# Side-chain substitutions in a nanobody against an Arcobacter SnoaL-like protein

A helical aspartate marks this site, a negative charge flanked by phenylalanine and isoleucine side chains and close to a polar loop. It belongs to a SnoaL-like domain-containing protein from Arcobacter, and the binder is a nanobody of 112 residues. All structures and binding effects here are computed, and none is measured.

Target sequence: MNFKQHAQNYALFFENLNRDLDINDYRIIFSEDIYFEDPFQKINDLSSLIKIFNHMYETLEEPSFNVTEIITKENISYLRWIFKYKTSKISKEYELFMGVSRVEFSSKGKVVSHIDYWDSGVNIYEKVPVLKYIIKYIKNKLKA

Starting nanobody: EVQLVESGGGLVQAGGSLRLSCVASGITVELQILAWYRQPPGNERDWVATIFGELAYYADSVKGRFTVSRDNAKNTLYLQMNSLEPEDTATYYCWDSFVRIWGQGTLVTVSS

Computed backbone of the complex, before any changes:
Amino acid sequence: MNFKQHAQNYALFFENLNRDLDINDYRIIFSEDIYFEDPFQKINDLSSLIKIFNHMYETLEEPSFNVTEIITKENISYLRWIFKYKTSKISKEYELFMGVSRVEFSSKGKVVSHIDYWDSGVNIYEKVPVLKYIIKYIKNKLKA
Amino acid sequence: EVQLVESGGGLVQAGGSLRLSCVASGITVELQILAWYRQPPGNERDWVATIFGELAYYADSVKGRFTVSRDNAKNTLYLQMNSLEPEDTATYYCWDSFVRIWGQGTLVTVSS
Repeated sequence: MNFKQHAQNYALFFENLNRDLDINDYRIIFSEDIYFEDPFQKINDLSSLIKIFNHMYETLEEPSFNVTEIITKENISYLRWIFKYKTSKISKEYELFMGVSRVEFSSKGKVVSHIDYWDSGVNIYEKVPVLKYIIKYIKNKLKA
Repeated sequence: EVQLVESGGGLVQAGGSLRLSCVASGITVELQILAWYRQPPGNERDWVATIFGELAYYADSVKGRFTVSRDNAKNTLYLQMNSLEPEDTATYYCWDSFVRIWGQGTLVTVSS
């Protein structure tokens, strides 16, 4: 089993996500009981994960991932990525943020766990008028 | 330009075997999620098999009879069909899920 190759294939899938992927495209990548976690949610089944991807396409314009670094030890990989999207269908401007995913593969090479680490405060909550002041206050108290 | 061209279809008797080919250009088959679909006469297009990396996945109706594979040197996807049944009669298409393109199709007719 070559887990480095599985991680490279997963990075290709991640970079080629599109709204026309169907259940069979997801099933060749993920286990049915995939554990997925990000700053907003924890889920433990493939149908819920597919809803998360579909929600991304419903709410963001031209979302895309670029995987910049992969580090693999045994069946665990860390993928560093850049996520970008347009603010509207007619906008020429992109929003960008970075994150890391901890990904675990089964012996068959399917993804059984995917945990995202990225800054929801800066990238999401600070774009909400009232919350931005609360988040910035906390950041100012903590920064050196 | 990305193209997928299927071939190898034809008339075969029930219980027989046939191998379909899908030659790709403009993409590298090793780096794609590729699939076979089929459209029986007068019916909707049905999923048959998907391949990515070392992994392959099959519809229940073809499991154990059909094998998807690829030859990276020839940039070609294959579908080996054994123990063919009249219900396998269809136009067979290859599909690339990343670039979202279909081939033109190849007709398979299984006579009883």

Numbering runs sequentially along each chain, without an antibody scheme. The aspartate is target Asp25, which meets nanobody Ile33 and Ser97. Nanobody Phe52 and Phe98 cover the nearby helical surface, while Arg100 reaches the loop. Each trial modifies the reference, the best design so far, and is compared with it.

## Trial 1: p.Leu31Ile + p.Ile33Lys + p.Phe52Tyr

For binding to the target, this combination is predicted to be very harmful. In the reference, Leu31 touches target Leu12, Ile33 meets target Phe13 and Asp25, and Phe52 covers target Asn9, Ile28 and Ile29. The variant has no reliable placement. Adding a charge and a hydroxyl to this largely nonpolar surface may be costly, but the individual effects cannot be separated.

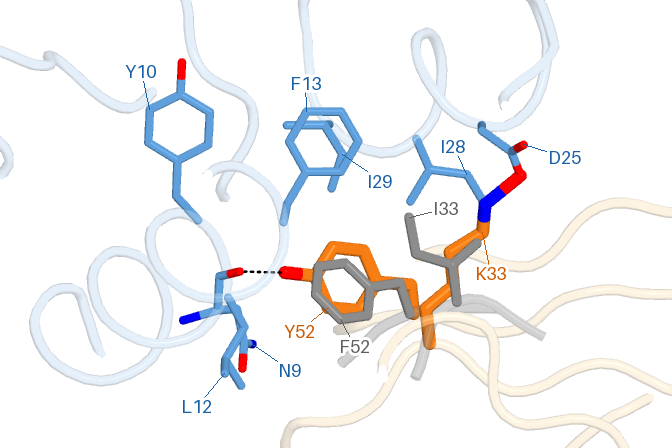
The p.Phe52Tyr and p.Ile33Lys substitutions near target Phe13, Asp25, Ile28 and Ile29, with old side chains gray, new ones orange and target residues blue. The close-ups each come from a single predicted structure, whose polar contacts are dashed; the text goes by what most predictions agree on, which may be fewer bonds.

## Trial 2: p.Phe52Ile

If p.Phe52Ile is applied to the nanobody, predicted binding drops steeply. Isoleucine keeps this CDR2 position hydrophobic, yet the complex no longer models convincingly. I infer that shape matters, since a short, branched side chain may not span target Asn9, Ile28 and Ile29 as the flat ring does.

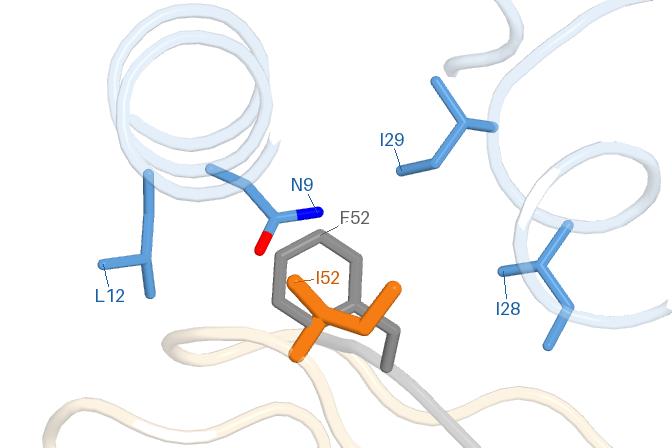
The p.Phe52Ile substitution beside target Asn9, Leu12, Ile28 and Ile29.

## Trial 3: p.Phe98Trp

For the p.Phe98Trp variant, computed affinity declines sharply. Phe98, in CDR3, rests against target Leu12, Phe13 and Asn16, and with tryptophan no dependable arrangement emerges. Aromatic character alone is evidently insufficient, perhaps because this surface closely matches the smaller phenyl ring.

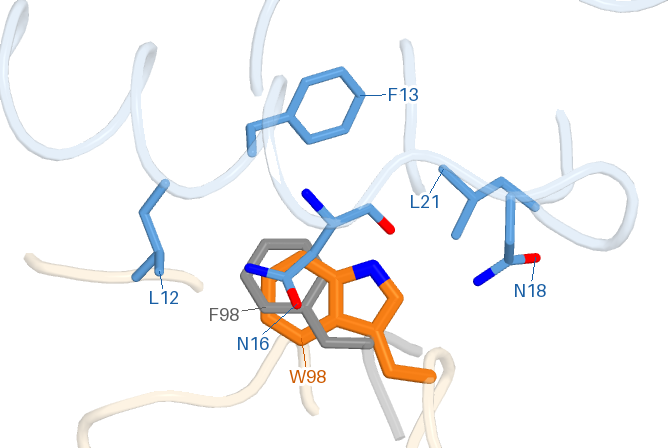
The p.Phe98Trp substitution beside target Leu12, Phe13 and Asn16.

## Trial 4: p.Phe52Tyr + p.Phe98Trp + p.Arg100Ala

For target binding, these substitutions are predicted to be highly damaging. Both interface phenylalanines change, and alanine cannot make the salt bridge from Arg100 to target Asp20. The docking becomes uncertain, but Trp98 does that by itself, so we learn little about the other two.

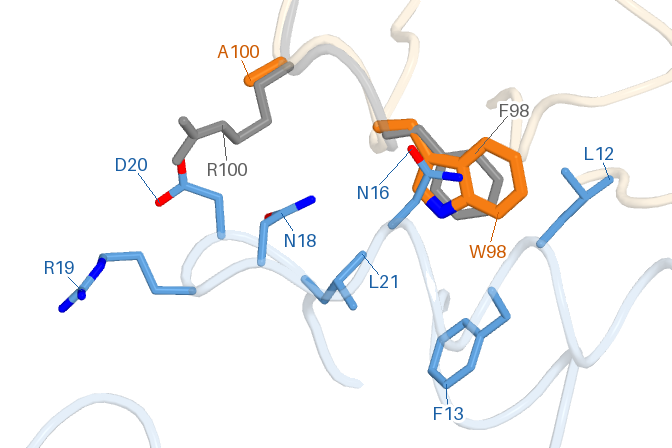
The p.Phe98Trp and p.Arg100Ala substitutions near target Phe13, Asn18 and Asp20, with the variant laid onto the earlier pose.

## Trial 5: p.Ile51Val + p.Phe98Gln

With p.Ile51Val + p.Phe98Gln applied, binding is expected to go far down. Ile51 only grazes target Ile28, whereas Phe98 is well engaged with target Leu12 and Phe13. Trading that ring for a flexible polar amide is my suspect for the unresolved complex, although the valine is not tested separately.

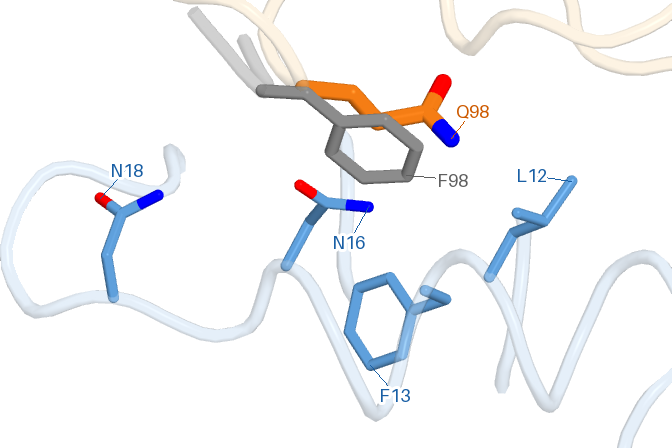
The p.Phe98Gln substitution near target Leu12, Phe13, Asn16 and Asn18.

## Trial 6: p.Ser97Asn

For the p.Ser97Asn variant, modelled affinity falls heavily. Ser97, in CDR3, hydrogen-bonds to target Asp25 and, through its backbone, to target Asn18. Asparagine can also donate hydrogen bonds, but gives no trustworthy pose. Its amide may present them at an unsuitable distance or angle.

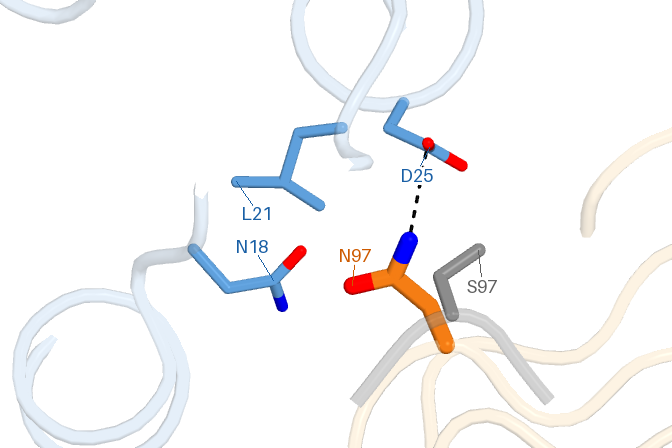
The p.Ser97Asn substitution beside target Asn18, Leu21 and Asp25.

## Trial 7: p.Phe52Arg + p.Ala56Met

For binding, this CDR2 pair is predicted to be strongly detrimental. Ala56 has only a glancing contact with target Ile28, and the variant cannot be placed with confidence. Arginine plausibly makes a poor replacement for the ring over target Ile28 and Ile29, though the bulkier methionine could contribute.

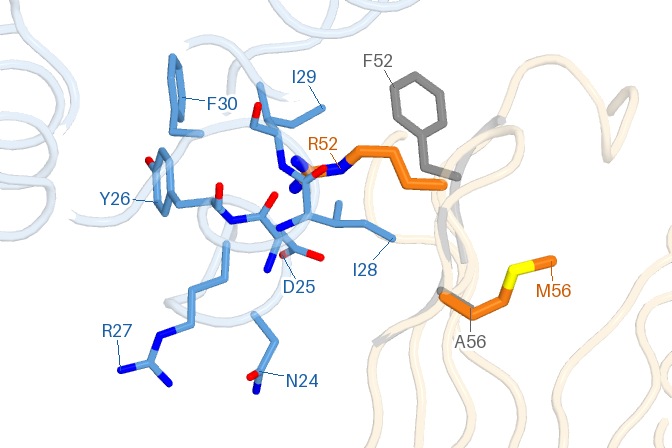
The p.Phe52Arg and p.Ala56Met substitutions near target Asp25, Ile28 and Ile29, superposed on the earlier pose.

## Trial 8: p.Ser97Leu

If p.Ser97Leu is introduced, predicted binding goes down a long way, and no credible complex forms. Leucine has nothing to replace the hydroxyl that bonds to target Asp25. A nonpolar group here would probably shield that carboxylate from water without offering it a partner.

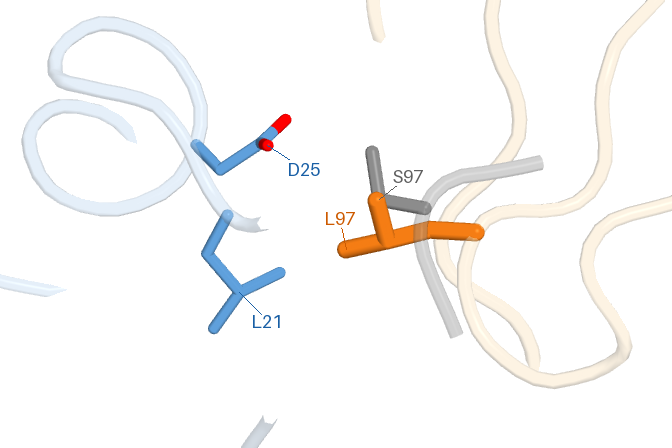
The p.Ser97Leu substitution beside target Leu21 and Asp25.

## Trial 9: p.Ser97Arg + p.Phe98Thr

For this double variant, computed affinity declines severely. Arginine could in principle pair with target Asp25, but threonine simultaneously removes the ring lying against target Leu12 and Phe13. With the binding geometry left undefined, I cannot apportion the loss.

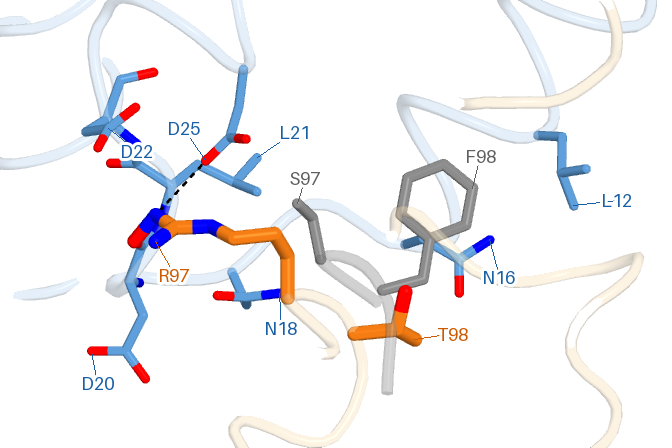
The p.Ser97Arg and p.Phe98Thr substitutions near target Leu12, Asn16, Asp22 and Asp25.

## Trial 10: p.Ile33Val + p.Phe98Tyr + p.Arg100Met

For binding to the target, this set is expected to be very harmful. Valine shortens the side chain facing target Phe13, tyrosine adds a hydroxyl to the CDR3 ring, and methionine removes the charge paired with target Asp20. Each looks modest and any could matter, but together they leave no convincing pose.

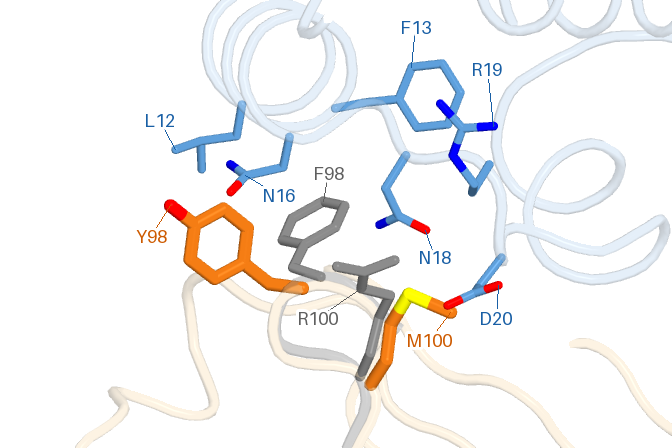
The p.Phe98Tyr and p.Arg100Met substitutions near target Leu12, Phe13 and Asp20, overlaid on the earlier pose.

## Trial 11: p.Leu31Lys + p.Ser97Leu + p.Arg100Tyr

If these three are applied, modelled binding drops steeply. Lysine puts a charge where Leu31 meets target Leu12, and the side chains bonding to target Asp25 and Asp20 are both replaced. Leu97 alone already prevents reliable docking, so the same result here says little about its companions.

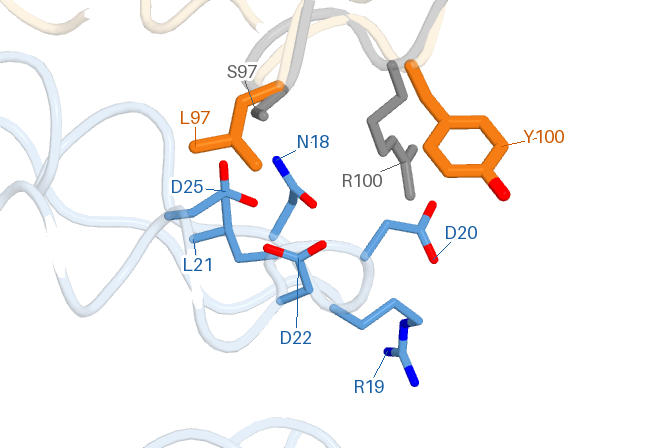
The p.Arg100Tyr and p.Ser97Leu substitutions near target Asn18, Asp20 and Asp25, laid onto the earlier pose.

## Trial 12: p.Leu55Gly + p.Tyr57Asp

For this CDR2 variant, predicted affinity improves, and it becomes the reference. Leu55 sits against target Ile28, which Gly55 only brushes. Tyr57 leans on target Arg27, whereas Asp57 contacts Ile28 instead.

Neither large side chain seems essential. Glycine may relax the loop, and aspartate may suit the positive charge around target Arg27, but no new salt bridge appears and neither substitution is isolated.

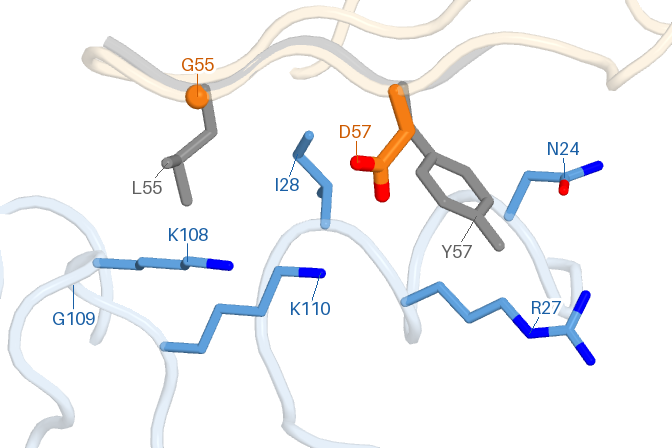
The p.Tyr57Asp and p.Leu55Gly substitutions near target Asn24, Arg27 and Ile28.

## Trial 13: p.Thr50Ile + p.Phe52Leu

For target binding, this pair is predicted to be highly damaging. Thr50 and Phe52 both contact target Ile28, and their aliphatic replacements yield no well-defined complex. That fits the preference for a ring suggested by p.Phe52Ile, although crowding by Ile50 is also possible.

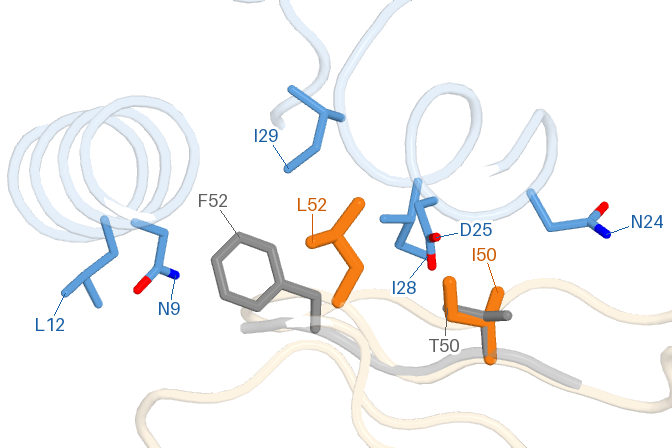
The p.Phe52Leu and p.Thr50Ile substitutions near target Asn9, Ile28 and Ile29, superposed on the earlier pose.

## Trial 14: p.Ser97Lys

If p.Ser97Lys is applied alone, binding is expected to fall sharply. Lysine looks a natural partner for target Asp25, yet exchanging the serine hydrogen bond for it leaves the docking unresolved. Complementary charge is apparently not enough in this background, and the contacts do not reveal why.

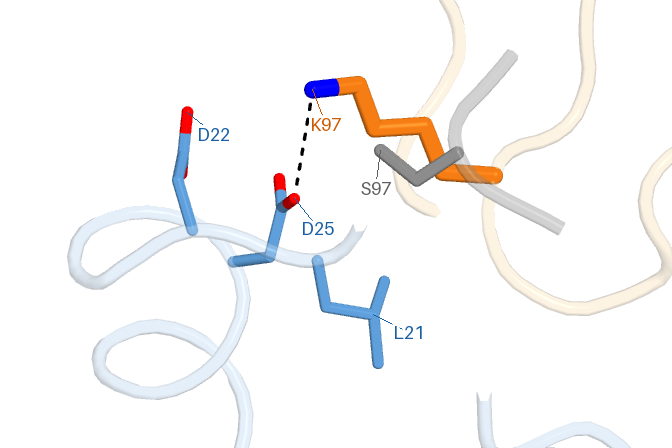
The p.Ser97Lys substitution beside target Leu21, Asp22 and Asp25.

## Trial 15: p.Thr28Lys

For the p.Thr28Lys variant, computed affinity improves, and the lysine is carried forward. Neither side chain at this CDR1 position holds a persistent target contact. Elsewhere, Ile33 gains contact with target Ile29, while a backbone hydrogen bond from Phe98 to target Asn18 disappears. A loop adjustment or long-range attraction to the acidic site is conceivable, but the contacts give no direct explanation.

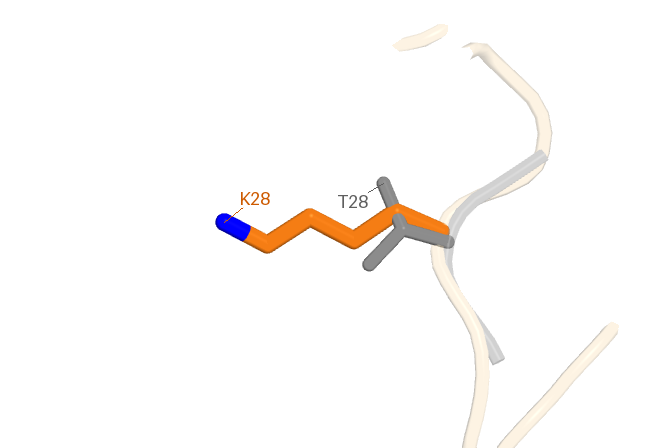
The p.Thr28Lys substitution, with no target residue close enough to be drawn.

## Trial 16: p.Val29Ile + p.Gly55Asp

For binding, this pair is predicted to be harmful, and the reference stands. Nanobody position 29 stays clear of the target, while Asp55 presses on target Ile28 more than glycine does. The Phe98 backbone bond to target Asn18 returns, and Ile33 loses target Ile29. A carboxylate against a hydrocarbon side chain, or reduced loop flexibility, might outweigh the added contact, though an indirect effect of the new isoleucine remains possible.

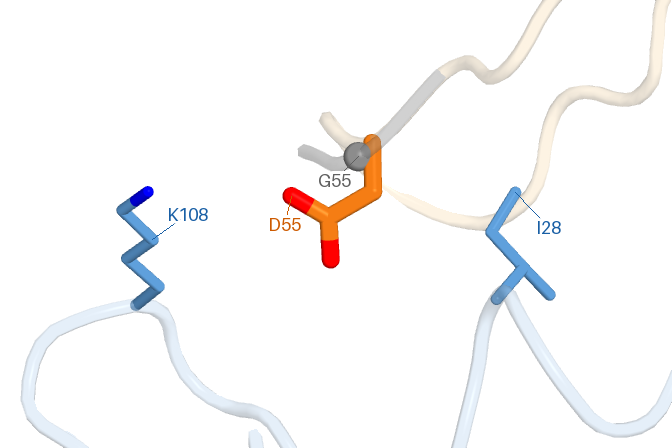
The p.Gly55Asp substitution near target Ile28 and Lys108.

## Trial 17: p.Ile33His + p.Ile51Phe + p.Arg100His

With these three applied, predicted binding goes far down, and the model finds no secure placement. His33 brings a polar ring to target Phe13, Asp25 and Ile29, and Phe51 adds bulk at a marginal contact. His100, shorter than arginine and mostly neutral, is unlikely to keep the salt bridge to target Asp20. Any of these could be responsible.

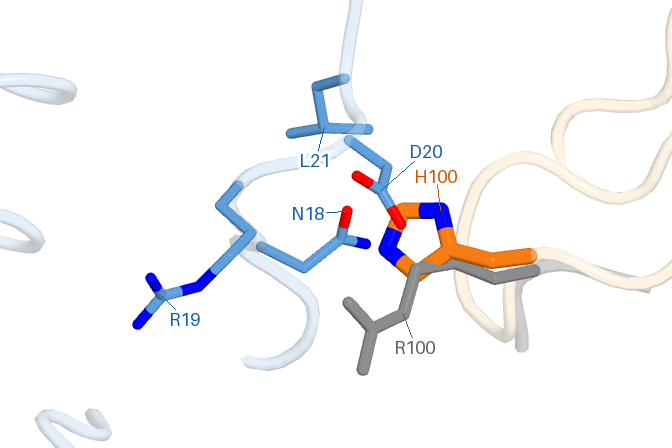
The p.Arg100His substitution near target Asn18, Arg19 and Asp20, overlaid on the earlier pose.

## Trial 18: p.Ile33Leu + p.Ser97Lys + p.Val99Thr

For this triple variant, modelled affinity improves, and all three substitutions are kept. Lys97 retains the backbone bond to target Asn18 and, in place of the serine's hydrogen bond to Asp25, forms salt bridges with target Asp22 and Asp25. It also lies along target Asp20 and Leu21 and hydrogen-bonds to the Asp20 backbone.

Leu33 keeps target Phe13 and Asp25 but releases Ile29, and position 99 makes no lasting contact before or after. Nanobody Phe52 exchanges target Ile28 for Phe13, and Trp95 picks up target Asp20.

The same lysine is strongly unfavorable in trial 14, so context matters. Leu33, which also meets Asp25, may make room for it, but Thr99 and the inherited Lys28 could equally play a part.

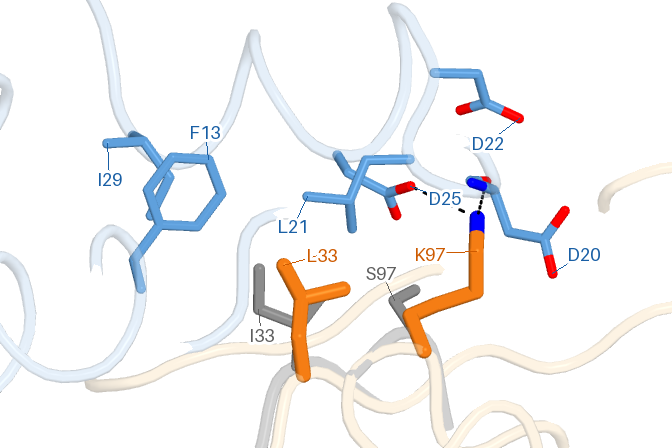
The p.Ser97Lys and p.Ile33Leu substitutions near target Phe13, Asp20, Asp22 and Asp25.

## The resulting design

The best design overall carries p.Thr28Lys + p.Ile33Leu + p.Leu55Gly + p.Tyr57Asp + p.Ser97Lys + p.Val99Thr. It is predicted to bind far better than the starting nanobody, with a confidently modelled interface.

Final sequence: EVQLVESGGGLVQAGGSLRLSCVASGIKVELQLLAWYRQPPGNERDWVATIFGEGADYADSVKGRFTVSRDNAKNTLYLQMNSLEPEDTATYYCWDKFTRIWGQGTLVTVSS

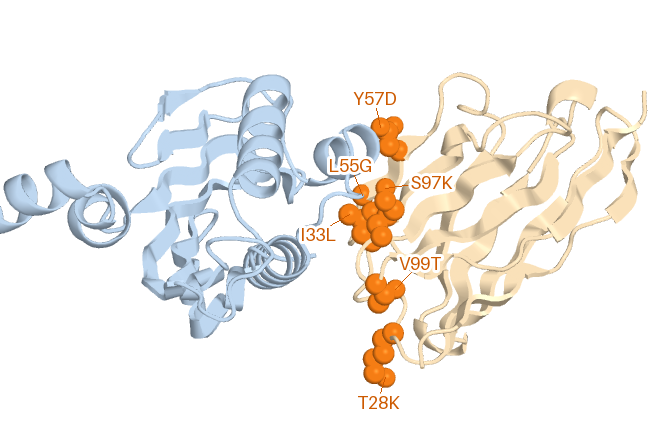
The final complex, with the target pale blue, the nanobody pale orange and side chains differing from the start as orange spheres.

## What this target wants from a binder

The predictions favor phenylalanine at nanobody positions 52 and 98, covering the helical surface around target Leu12, Phe13 and Ile29, with aliphatic support from positions 31 and 33. Every variant replacing either ring fares much worse, although only Ile52 and Trp98 are tested alone.

At the acidic patch they favor a well-placed donor at position 97: serine, or lysine bridging target Asp22 and Asp25 when accompanied by Leu33, Thr99 and Lys28. Arg100 pairs with target Asp20 despite the like charge of nearby target Arg19, though its value is never isolated. Framework Tyr37 and Trp47 meet target Asp22 and Asn24, while CDR2 Thr50 and Glu54 reach target Ile28 and the Met1 backbone.

The CDR2 edge is more forgiving, with Gly55 and Asp57 favored as a pair. The predictions argue against replacing the phenyl rings, putting leucine or asparagine at position 97, or introducing lysine there without regard to its neighbors.